# Designing a minibinder against a DUF3024 protein

The target is a DUF3024 domain-containing protein from *Actinopolymorpha pittospori*, or possibly one domain of it.

Target sequence: MTINDALGAVEARLAARRDTSETYARKLKDRLDGLYETKVYELGDTWAVQVRYPQDRTTWLTIRCVMYDDKPHWEWSRWLRSIADGDDLEAVVVYLRRLFAGQLT

The site runs along its N-terminal helix, where a hydrophobic strip is bordered by charged side chains, and extends onto nearby strands and loops. The binder has 81 residues and three helices.

Starting binder: SYESKEVREERRELLEKILKPAEDDIEKYIETLKEMLKAAKKRIKKAKKKGKYELYRQYKEMYKAASNSLKRALKRLEKNQ

Predicted starting complex, target first:
Amino acid sequence: MTINDALGAVEARLAARRDTSETYARKLKDRLDGLYETKVYELGDTWAVQVRYPQDRTTWLTIRCVMYDDKPHWEWSRWLRSIADGDDLEAVVVYLRRLFAGQLT
Amino acid sequence: SYESKEVREERRELLEKILKPAEDDIEKYIETLKEMLKAAKKRIKKAKKKGKYELYRQYKEMYKAASNSLKRALKRLEKNQ
Repeated sequence: MTINDALGAVEARLAARRDTSETYARKLKDRLDGLYETKVYELGDTWAVQVRYPQDRTTWLTIRCVMYDDKPHWEWSRWLRSIADGDDLEAVVVYLRRLFAGQLT
Repeated sequence: SYESKEVREERRELLEKILKPAEDDIEKYIETLKEMLKAAKKRIKKAKKKGKYELYRQYKEMYKAASNSLKRALKRLEKNQ
């Protein structure tokens, strides 16, 4: 294995992680359509979904699709708090419903 | 962001694969490490300029690992002279 092959492999792996995070972020946006006002966008090395607070139109919550060992995971960006596995879109919906109802700290 | 043990081990394995052809030749081993440091430094600068911060961090960790290996190899060479 050449030096350039090894360094290129690192870059290729991170690019694949970014592509995966985009797919997951778009799936989450699709699941939240009709429930909340959302935006999907690229944020640093990953993709994220912004969700507008229903009771405070000036406030947005950002959920990032972070890759833990190449596995997608949902994280609340502001507090770096884990929400759910990337495949568990319903857990994100439950989390948001509880958060907006004031049932989370 | 959190980095698992598996990711660290994969990064170490890449360095080991680069060094394997020179494992029995200390001077070639040192030369390979110097080439690795030069190449990694170039990629670190490029990643920083493009704002690719996770790639920058990964290349910095590879640079650090190769630098430590070089220091150990130079100490071994010095002791054997």

All structures and binding effects here are computational predictions, not experimental measurements. Each trial mutates the parent, meaning the best design so far. Residues belong to the binder unless identified as the target's.

## Trial 1

Is a variant with arginine in place of Met36 and valine in place of Ala40 predicted to outperform the parent?

No, it underperforms badly. In the parent, Met36 on helix 2 rests against target Ile3 and Leu7, and Ala40 just grazes that leucine. The variant cannot be placed reliably on the target. A charge on this hydrophobic patch or extra bulk beside it could be responsible.

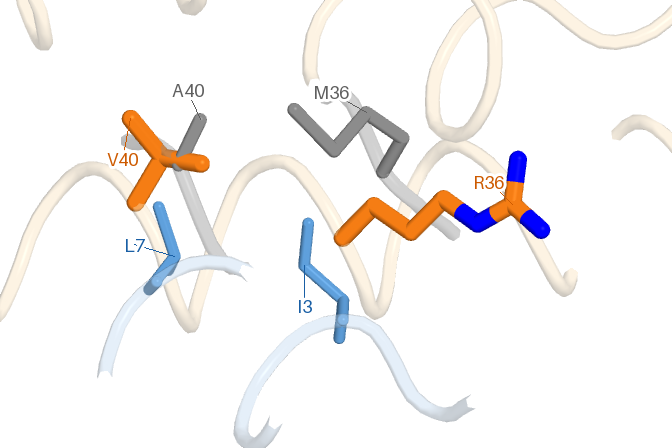
Arginine in place of Met36 and valine in place of Ala40, with old side chains gray, new ones orange, and target Ile3 and Leu7 blue. These views use one predicted model apiece and draw its polar contacts as dashes; the discussion ignores those that don't recur across predictions.

## Trial 2

With aspartate in place of Glu10, tyrosine in place of Leu14 and leucine in place of Arg43, does predicted binding go down?

Yes, sharply, and no dependable complex emerges. The parent has salt bridges from Glu10 to target Arg13 and from Arg43 to target Glu11, while Leu14 lies against target Met1 and Ala6. Aspartate shortens one bridging side chain, leucine cannot replace the other, and tyrosine needs more room. Any of these could contribute.

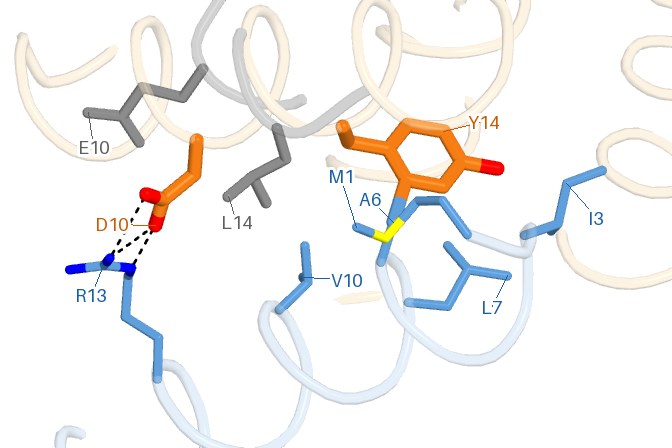
Tyrosine in place of Leu14 and aspartate in place of Glu10, with target residues including Met1, Ala6 and Arg13.

## Trial 3

Is the computed effect of glutamine in place of Ala40 and asparagine in place of Leu55 enhancing, neutral or detrimental?

Strongly detrimental, with no trustworthy binding arrangement. Leu55 on helix 3 nestles among target Val10, Glu11 and Leu14, a largely hydrophobic seat that probably suits asparagine poorly. Glutamine may also crowd target Leu7.

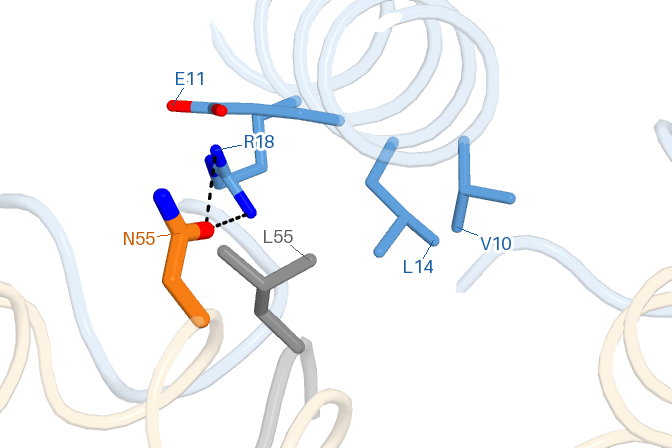
Asparagine in place of Leu55, with target Val10, Glu11, Leu14 and Arg18.

## Trial 4

Is arginine in place of Glu10, with valine in place of Ile18, expected to beat the parent?

No, they perform alike, so the parent stays. Arg10 still touches target Arg13, but like charges replace the salt bridge. Val18 keeps target Ile3 and loses target Ala6, while Met62 leaves target Leu7. These contacts seem dispensable here.

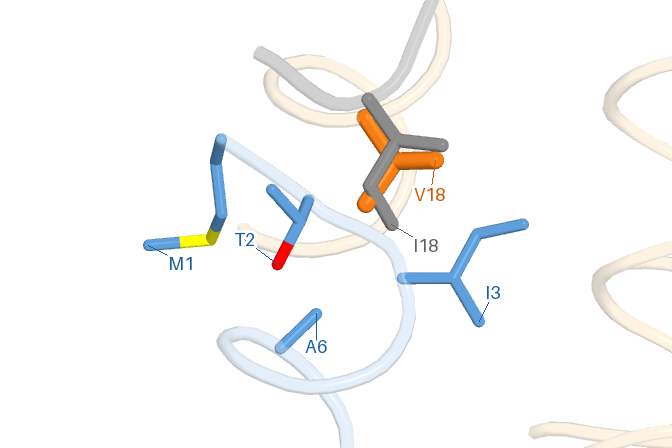
Valine in place of Ile18, with target Met1, Thr2, Ile3 and Ala6.

## Trial 5

Does modelled binding fall with alanine in place of Lys17, valine in place of Ile18 and tyrosine in place of Lys52?

No, it rises, and all three mutations carry forward. On helix 1, Ala17 retains contact with target Met1, and Val18 again keeps only target Ile3. In the loop before helix 3, Lys52 hardly reaches target Glu11, whereas Tyr52 lies against target Arg18. Aromatic rings pair well with arginine, making this a plausible source of the gain, although it is not tested alone.

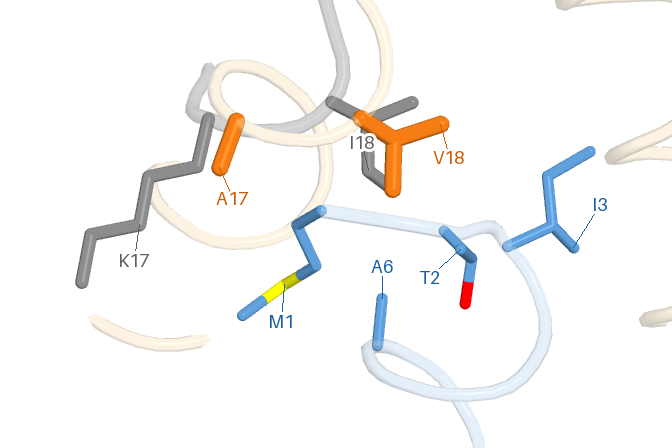
Valine in place of Ile18 and alanine in place of Lys17, with target Met1, Thr2, Ile3 and Ala6.

## Trial 6

How would you classify the predicted effect of phenylalanine in place of Met36 and leucine in place of Tyr59?

Enhancing, and this variant becomes the parent. Phe36 covers target Ile3 and Leu7 as methionine does, but with a broader, stiffer hydrophobic surface. Leu59 keeps target Val10 while giving up tyrosine's packing against target Leu7 and its hydrogen bond to that backbone.

Elsewhere, Ala40 settles against target Leu7 and Ser4 gains a backbone hydrogen bond to target Asp69. Against that, Gln58 and Met62 lose packing and Arg11 nears the like charge of target Arg13. The hydrophobic fit may improve overall, through either mutation or both.

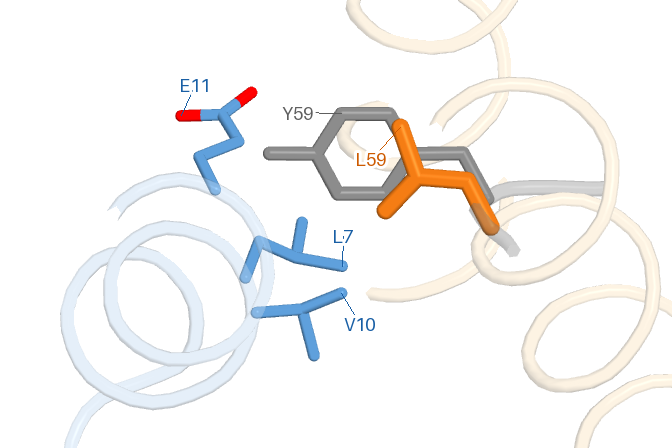
Leucine in place of Tyr59, with target Leu7, Val10 and Glu11.

## Trial 7

Does a variant with lysine in place of Ala39 and proline in place of Tyr53 outperform the parent in predicted binding?

Yes, and both mutations are kept. Lys39 reaches target Ile3, which alanine only brushes, presumably using its long hydrocarbon stem. At the start of helix 3, Tyr53's backbone hydrogen bond to target Asp45 gives way to proline packing against target Gly44 and Asp45. Proline often suits a helix's first turn and may steady this corner. Tyr52 also gains a hydrogen bond to target Glu42 and Glu35 meets target Ile3, although Glu10 loses its packing against target Arg13.

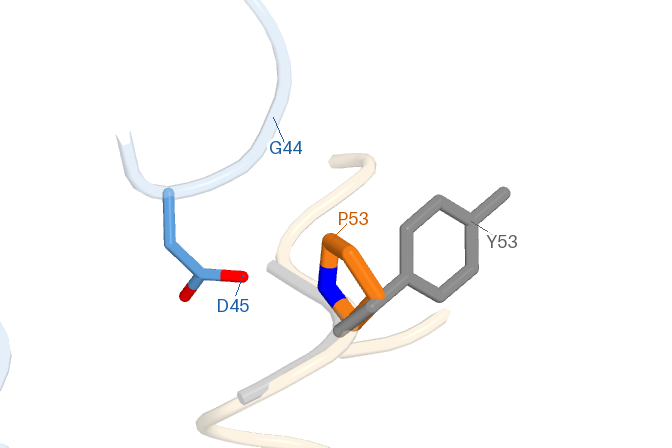
Proline in place of Tyr53, with target Gly44 and Asp45.

## Trial 8

With glutamine in place of Lys39, arginine in place of Lys49 and arginine in place of Tyr52, does computed binding drop?

Yes, it drops. Gln39 still meets target Ile3, and position 49 has no lasting contact either way. Arg52 forms a salt bridge with target Glu42 and a hydrogen bond to the backbone of target Gly44, but brings positive charge against target Arg18. That repulsion may outweigh the new bonds. Leu59 also loses target Val10.

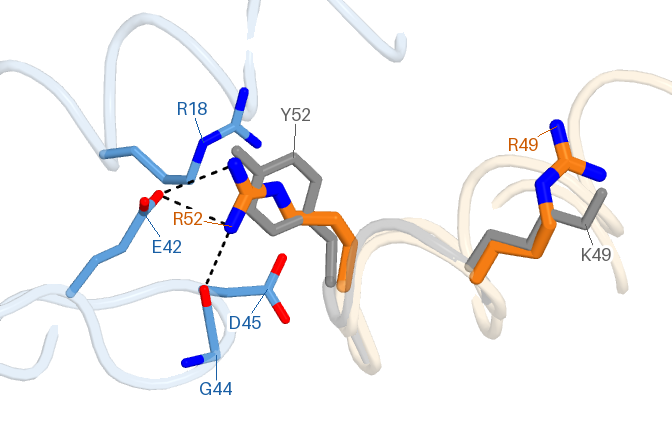
Arginine in place of both Tyr52 and Lys49, with target Arg18, Glu42, Gly44 and Asp45.

## Trial 9

Are tyrosine in place of Phe36, phenylalanine in place of Ala40 and leucine in place of Pro53 together enhancing, neutral or detrimental to modelled affinity?

Severely detrimental, leaving no credible bound structure. Phe36 and Ala40 both adjoin target Leu7, where an added hydroxyl and another ring may not fit. Losing proline beside target Gly44 and Asp45 could also matter.

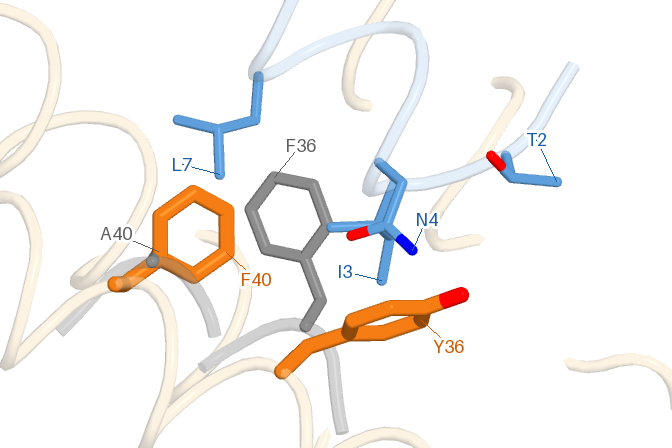
Tyrosine in place of Phe36 and phenylalanine in place of Ala40, with target Thr2, Ile3, Asn4 and Leu7.

## Trial 10

Are lysine in place of Glu27, glutamine in place of Glu35 and arginine in place of Lys64 predicted to improve on the parent?

No, the designs perform alike, and the parent is retained. Positions 27 and 64 make no sustained contact before or after. Gln35 only skims target Ile3, which Glu35 leans on, and Leu59 loses target Val10, apparently at little cost.

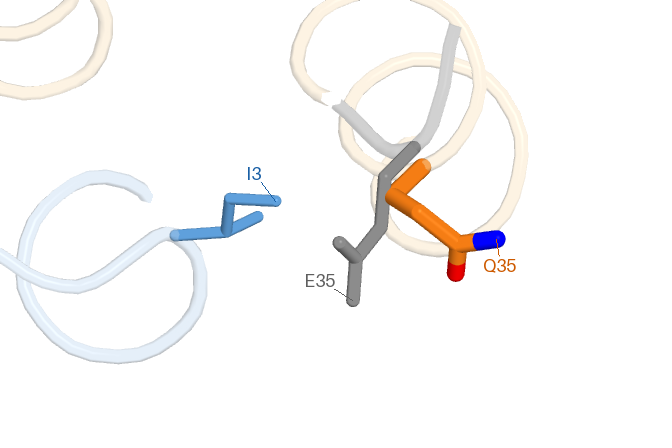
Glutamine in place of Glu35, with target Ile3.

## Trial 11

Does expected binding weaken with aspartate in place of Val7 and glutamine in place of Glu35?

No, it stays level, and neither mutation is kept. Val7 scarcely reaches target Arg13 and Arg17, while Asp7 forms salt bridges with both, and Met62 regains target Leu7. However, Asp7 also approaches the negative target Asp69, and packing loosens at positions 35, 58 and 59. The gains and losses may cancel.

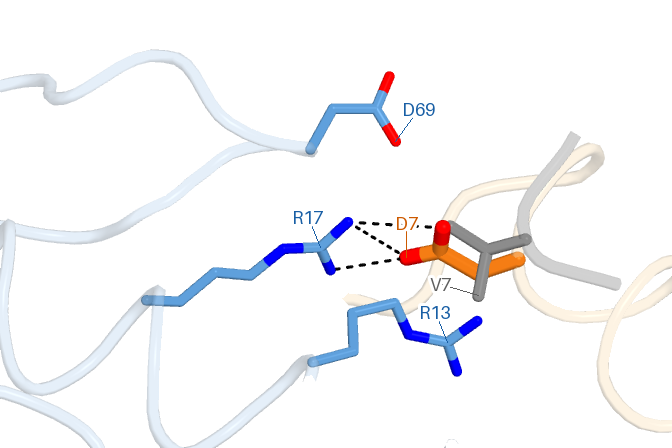
Aspartate in place of Val7, with target Arg13, Arg17 and Asp69.

## Trial 12

What is the predicted effect on affinity of leucine in place of Tyr2, asparagine in place of Pro53 and tyrosine in place of Leu59?

Detrimental. Tyr59 recovers its packing and hydrogen bond with target Leu7, but Asn53 only grazes target Asp45, losing proline's fit, and Leu2 drops faint contacts with target Tyr68 and Asp69. Arg43 loses its hydrogen bond to target Asn4 and packing against target Glu11, and Glu54 stops resting on target Asp45. These scattered losses probably outweigh the recovery.

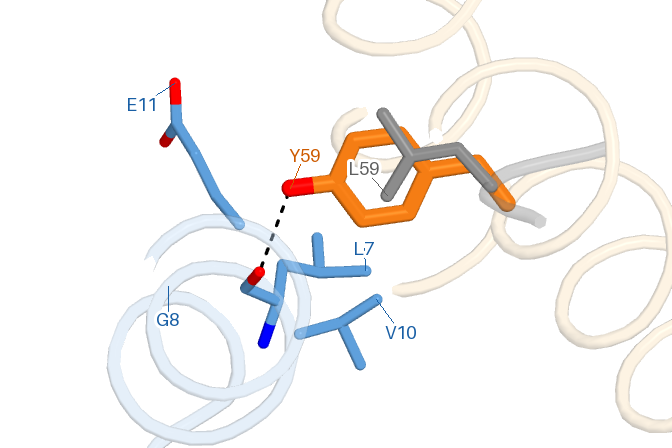
Tyrosine in place of Leu59, with target Leu7, Gly8, Val10 and Glu11.

## Trial 13

Does glutamate in place of Lys5, with aspartate in place of Val7, surpass the parent in computed binding?

No, they are about equal, so the parent stands. Position 5 has no stable contact in either form. Asp7 again bridges to target Arg13 and Arg17, now without nearing target Asp69, so that repulsion alone is unlikely to explain the earlier tie. In both trials Gln58 loses target Leu14 and Leu59 loses target Val10, which may offset the bridges.

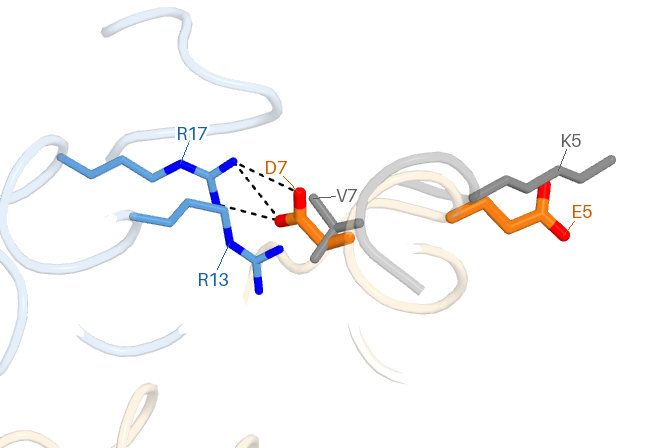
Aspartate in place of Val7 and glutamate in place of Lys5, with target Arg13 and Arg17.

## Trial 14

With leucine in place of Val7 and isoleucine in place of Leu55, does predicted binding decline?

Yes, steeply. Leu7 gains packing against target Arg13, but Ile55 keeps only target Leu14, losing target Val10 and Glu11 and the backbone hydrogen bond to target Asp45. Gln58 also loses its hydrogen bond to target Arg13. Isoleucine branches closer to the backbone than leucine, so shape probably matters at position 55, though the other mutation may share the blame.

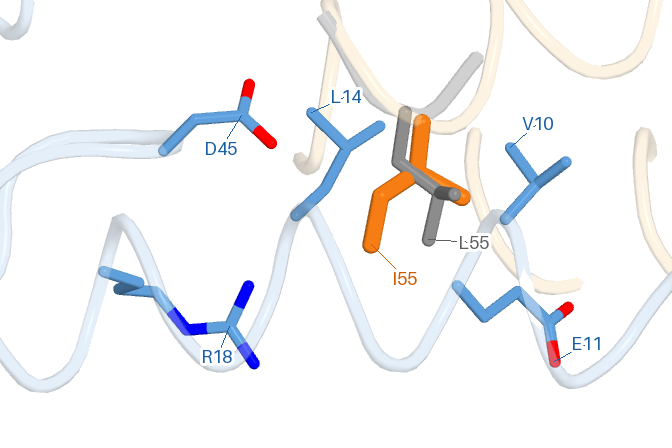
Isoleucine in place of Leu55, with target Val10, Glu11, Leu14, Arg18 and Asp45.

## Trial 15

Is glutamine in place of both Glu54 and Met62 modelled as enhancing, neutral or detrimental?

Highly detrimental, and the binder's placement becomes uncertain. In the parent, Glu54 rests on target Asp45 and makes a backbone hydrogen bond to it, while Met62 lightly brushes target Leu7 and Val10. Glutamine could keep that backbone bond, so the contacts do not explain so large a loss.

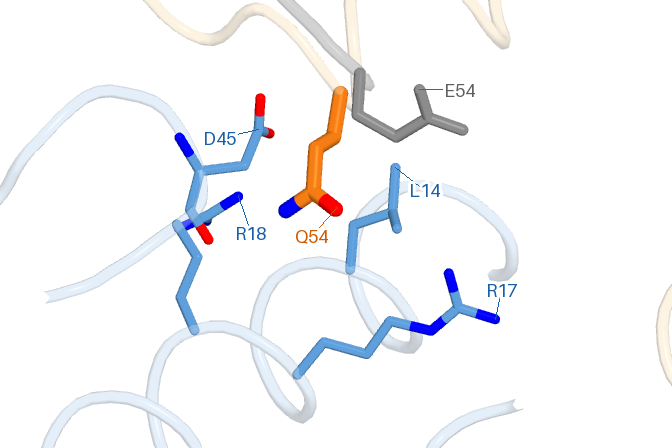
Glutamine in place of Glu54, overlaid on the parent's pose, with target Leu14, Arg17, Arg18 and Asp45.

## Trial 16

Is lysine in place of Tyr52, with alanine in place of Leu55, expected to outperform the parent?

No, it falls far short. Lys52 gives up tyrosine's contacts with target Arg18 and Glu42 and puts a like charge near the arginine. Ala55 barely reaches target Leu14 and Asp45, probably leaving leucine's seat unfilled. Pro53 also loses target Gly44, and Leu59 loses target Val10.

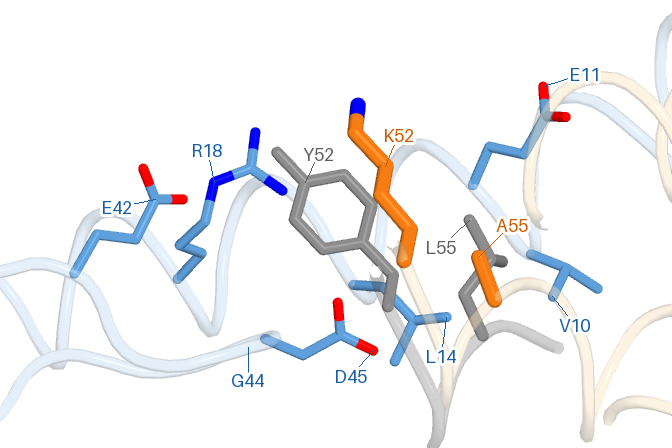
Lysine in place of Tyr52 and alanine in place of Leu55, with target residues including Val10, Leu14, Arg18 and Glu42.

## The best design and its lessons

The best design comes from trial 7 and is predicted to bind far better than the start. Its mutations supply Ala17, Val18, Phe36, Lys39, Tyr52, Pro53 and Leu59.

Final binder: SYESKEVREERRELLEAVLKPAEDDIEKYIETLKEFLKKAKKRIKKAKKKGYPELYRQLKEMYKAASNSLKRALKRLEKNQ

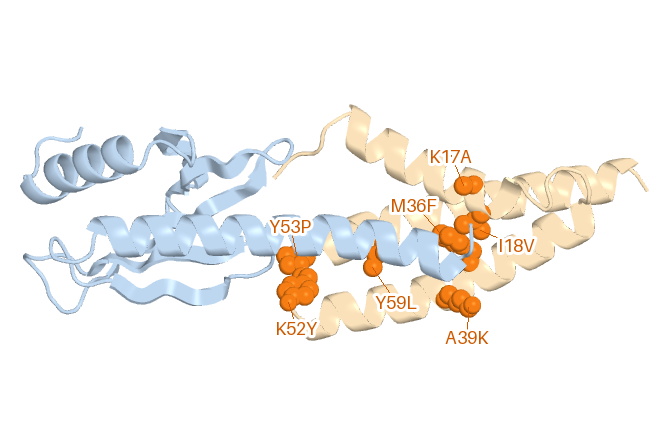
The final complex, with the target pale blue, the binder pale orange, and side chains that differ from the start as orange spheres.

Because every trial combines mutations, preferences at single positions are inferences. The predictions favor hydrophobic cover along the target's helix: Leu14 against target Met1, Ala6 and Ala9, Phe36 over target Ile3 and Leu7 with a small Ala40 alongside, and Leu55 between target Val10 and Leu14. Leucine appears preferable to tyrosine at position 59, although its contact with target Val10 can be lost without evident cost.

Around that strip, they favor Arg43 paired with target Glu11, an uncharged aromatic Tyr52 beside target Arg18 and Glu42, and Pro53 and Glu54 against the target loop containing Asp45.

They show no net reward for extra salt bridges from position 7. They argue against arginine or tyrosine at 36, larger side chains at 40, positive charge at 52, paired glutamines at 54 and 62, and a polar, smaller or differently branched replacement for Leu55.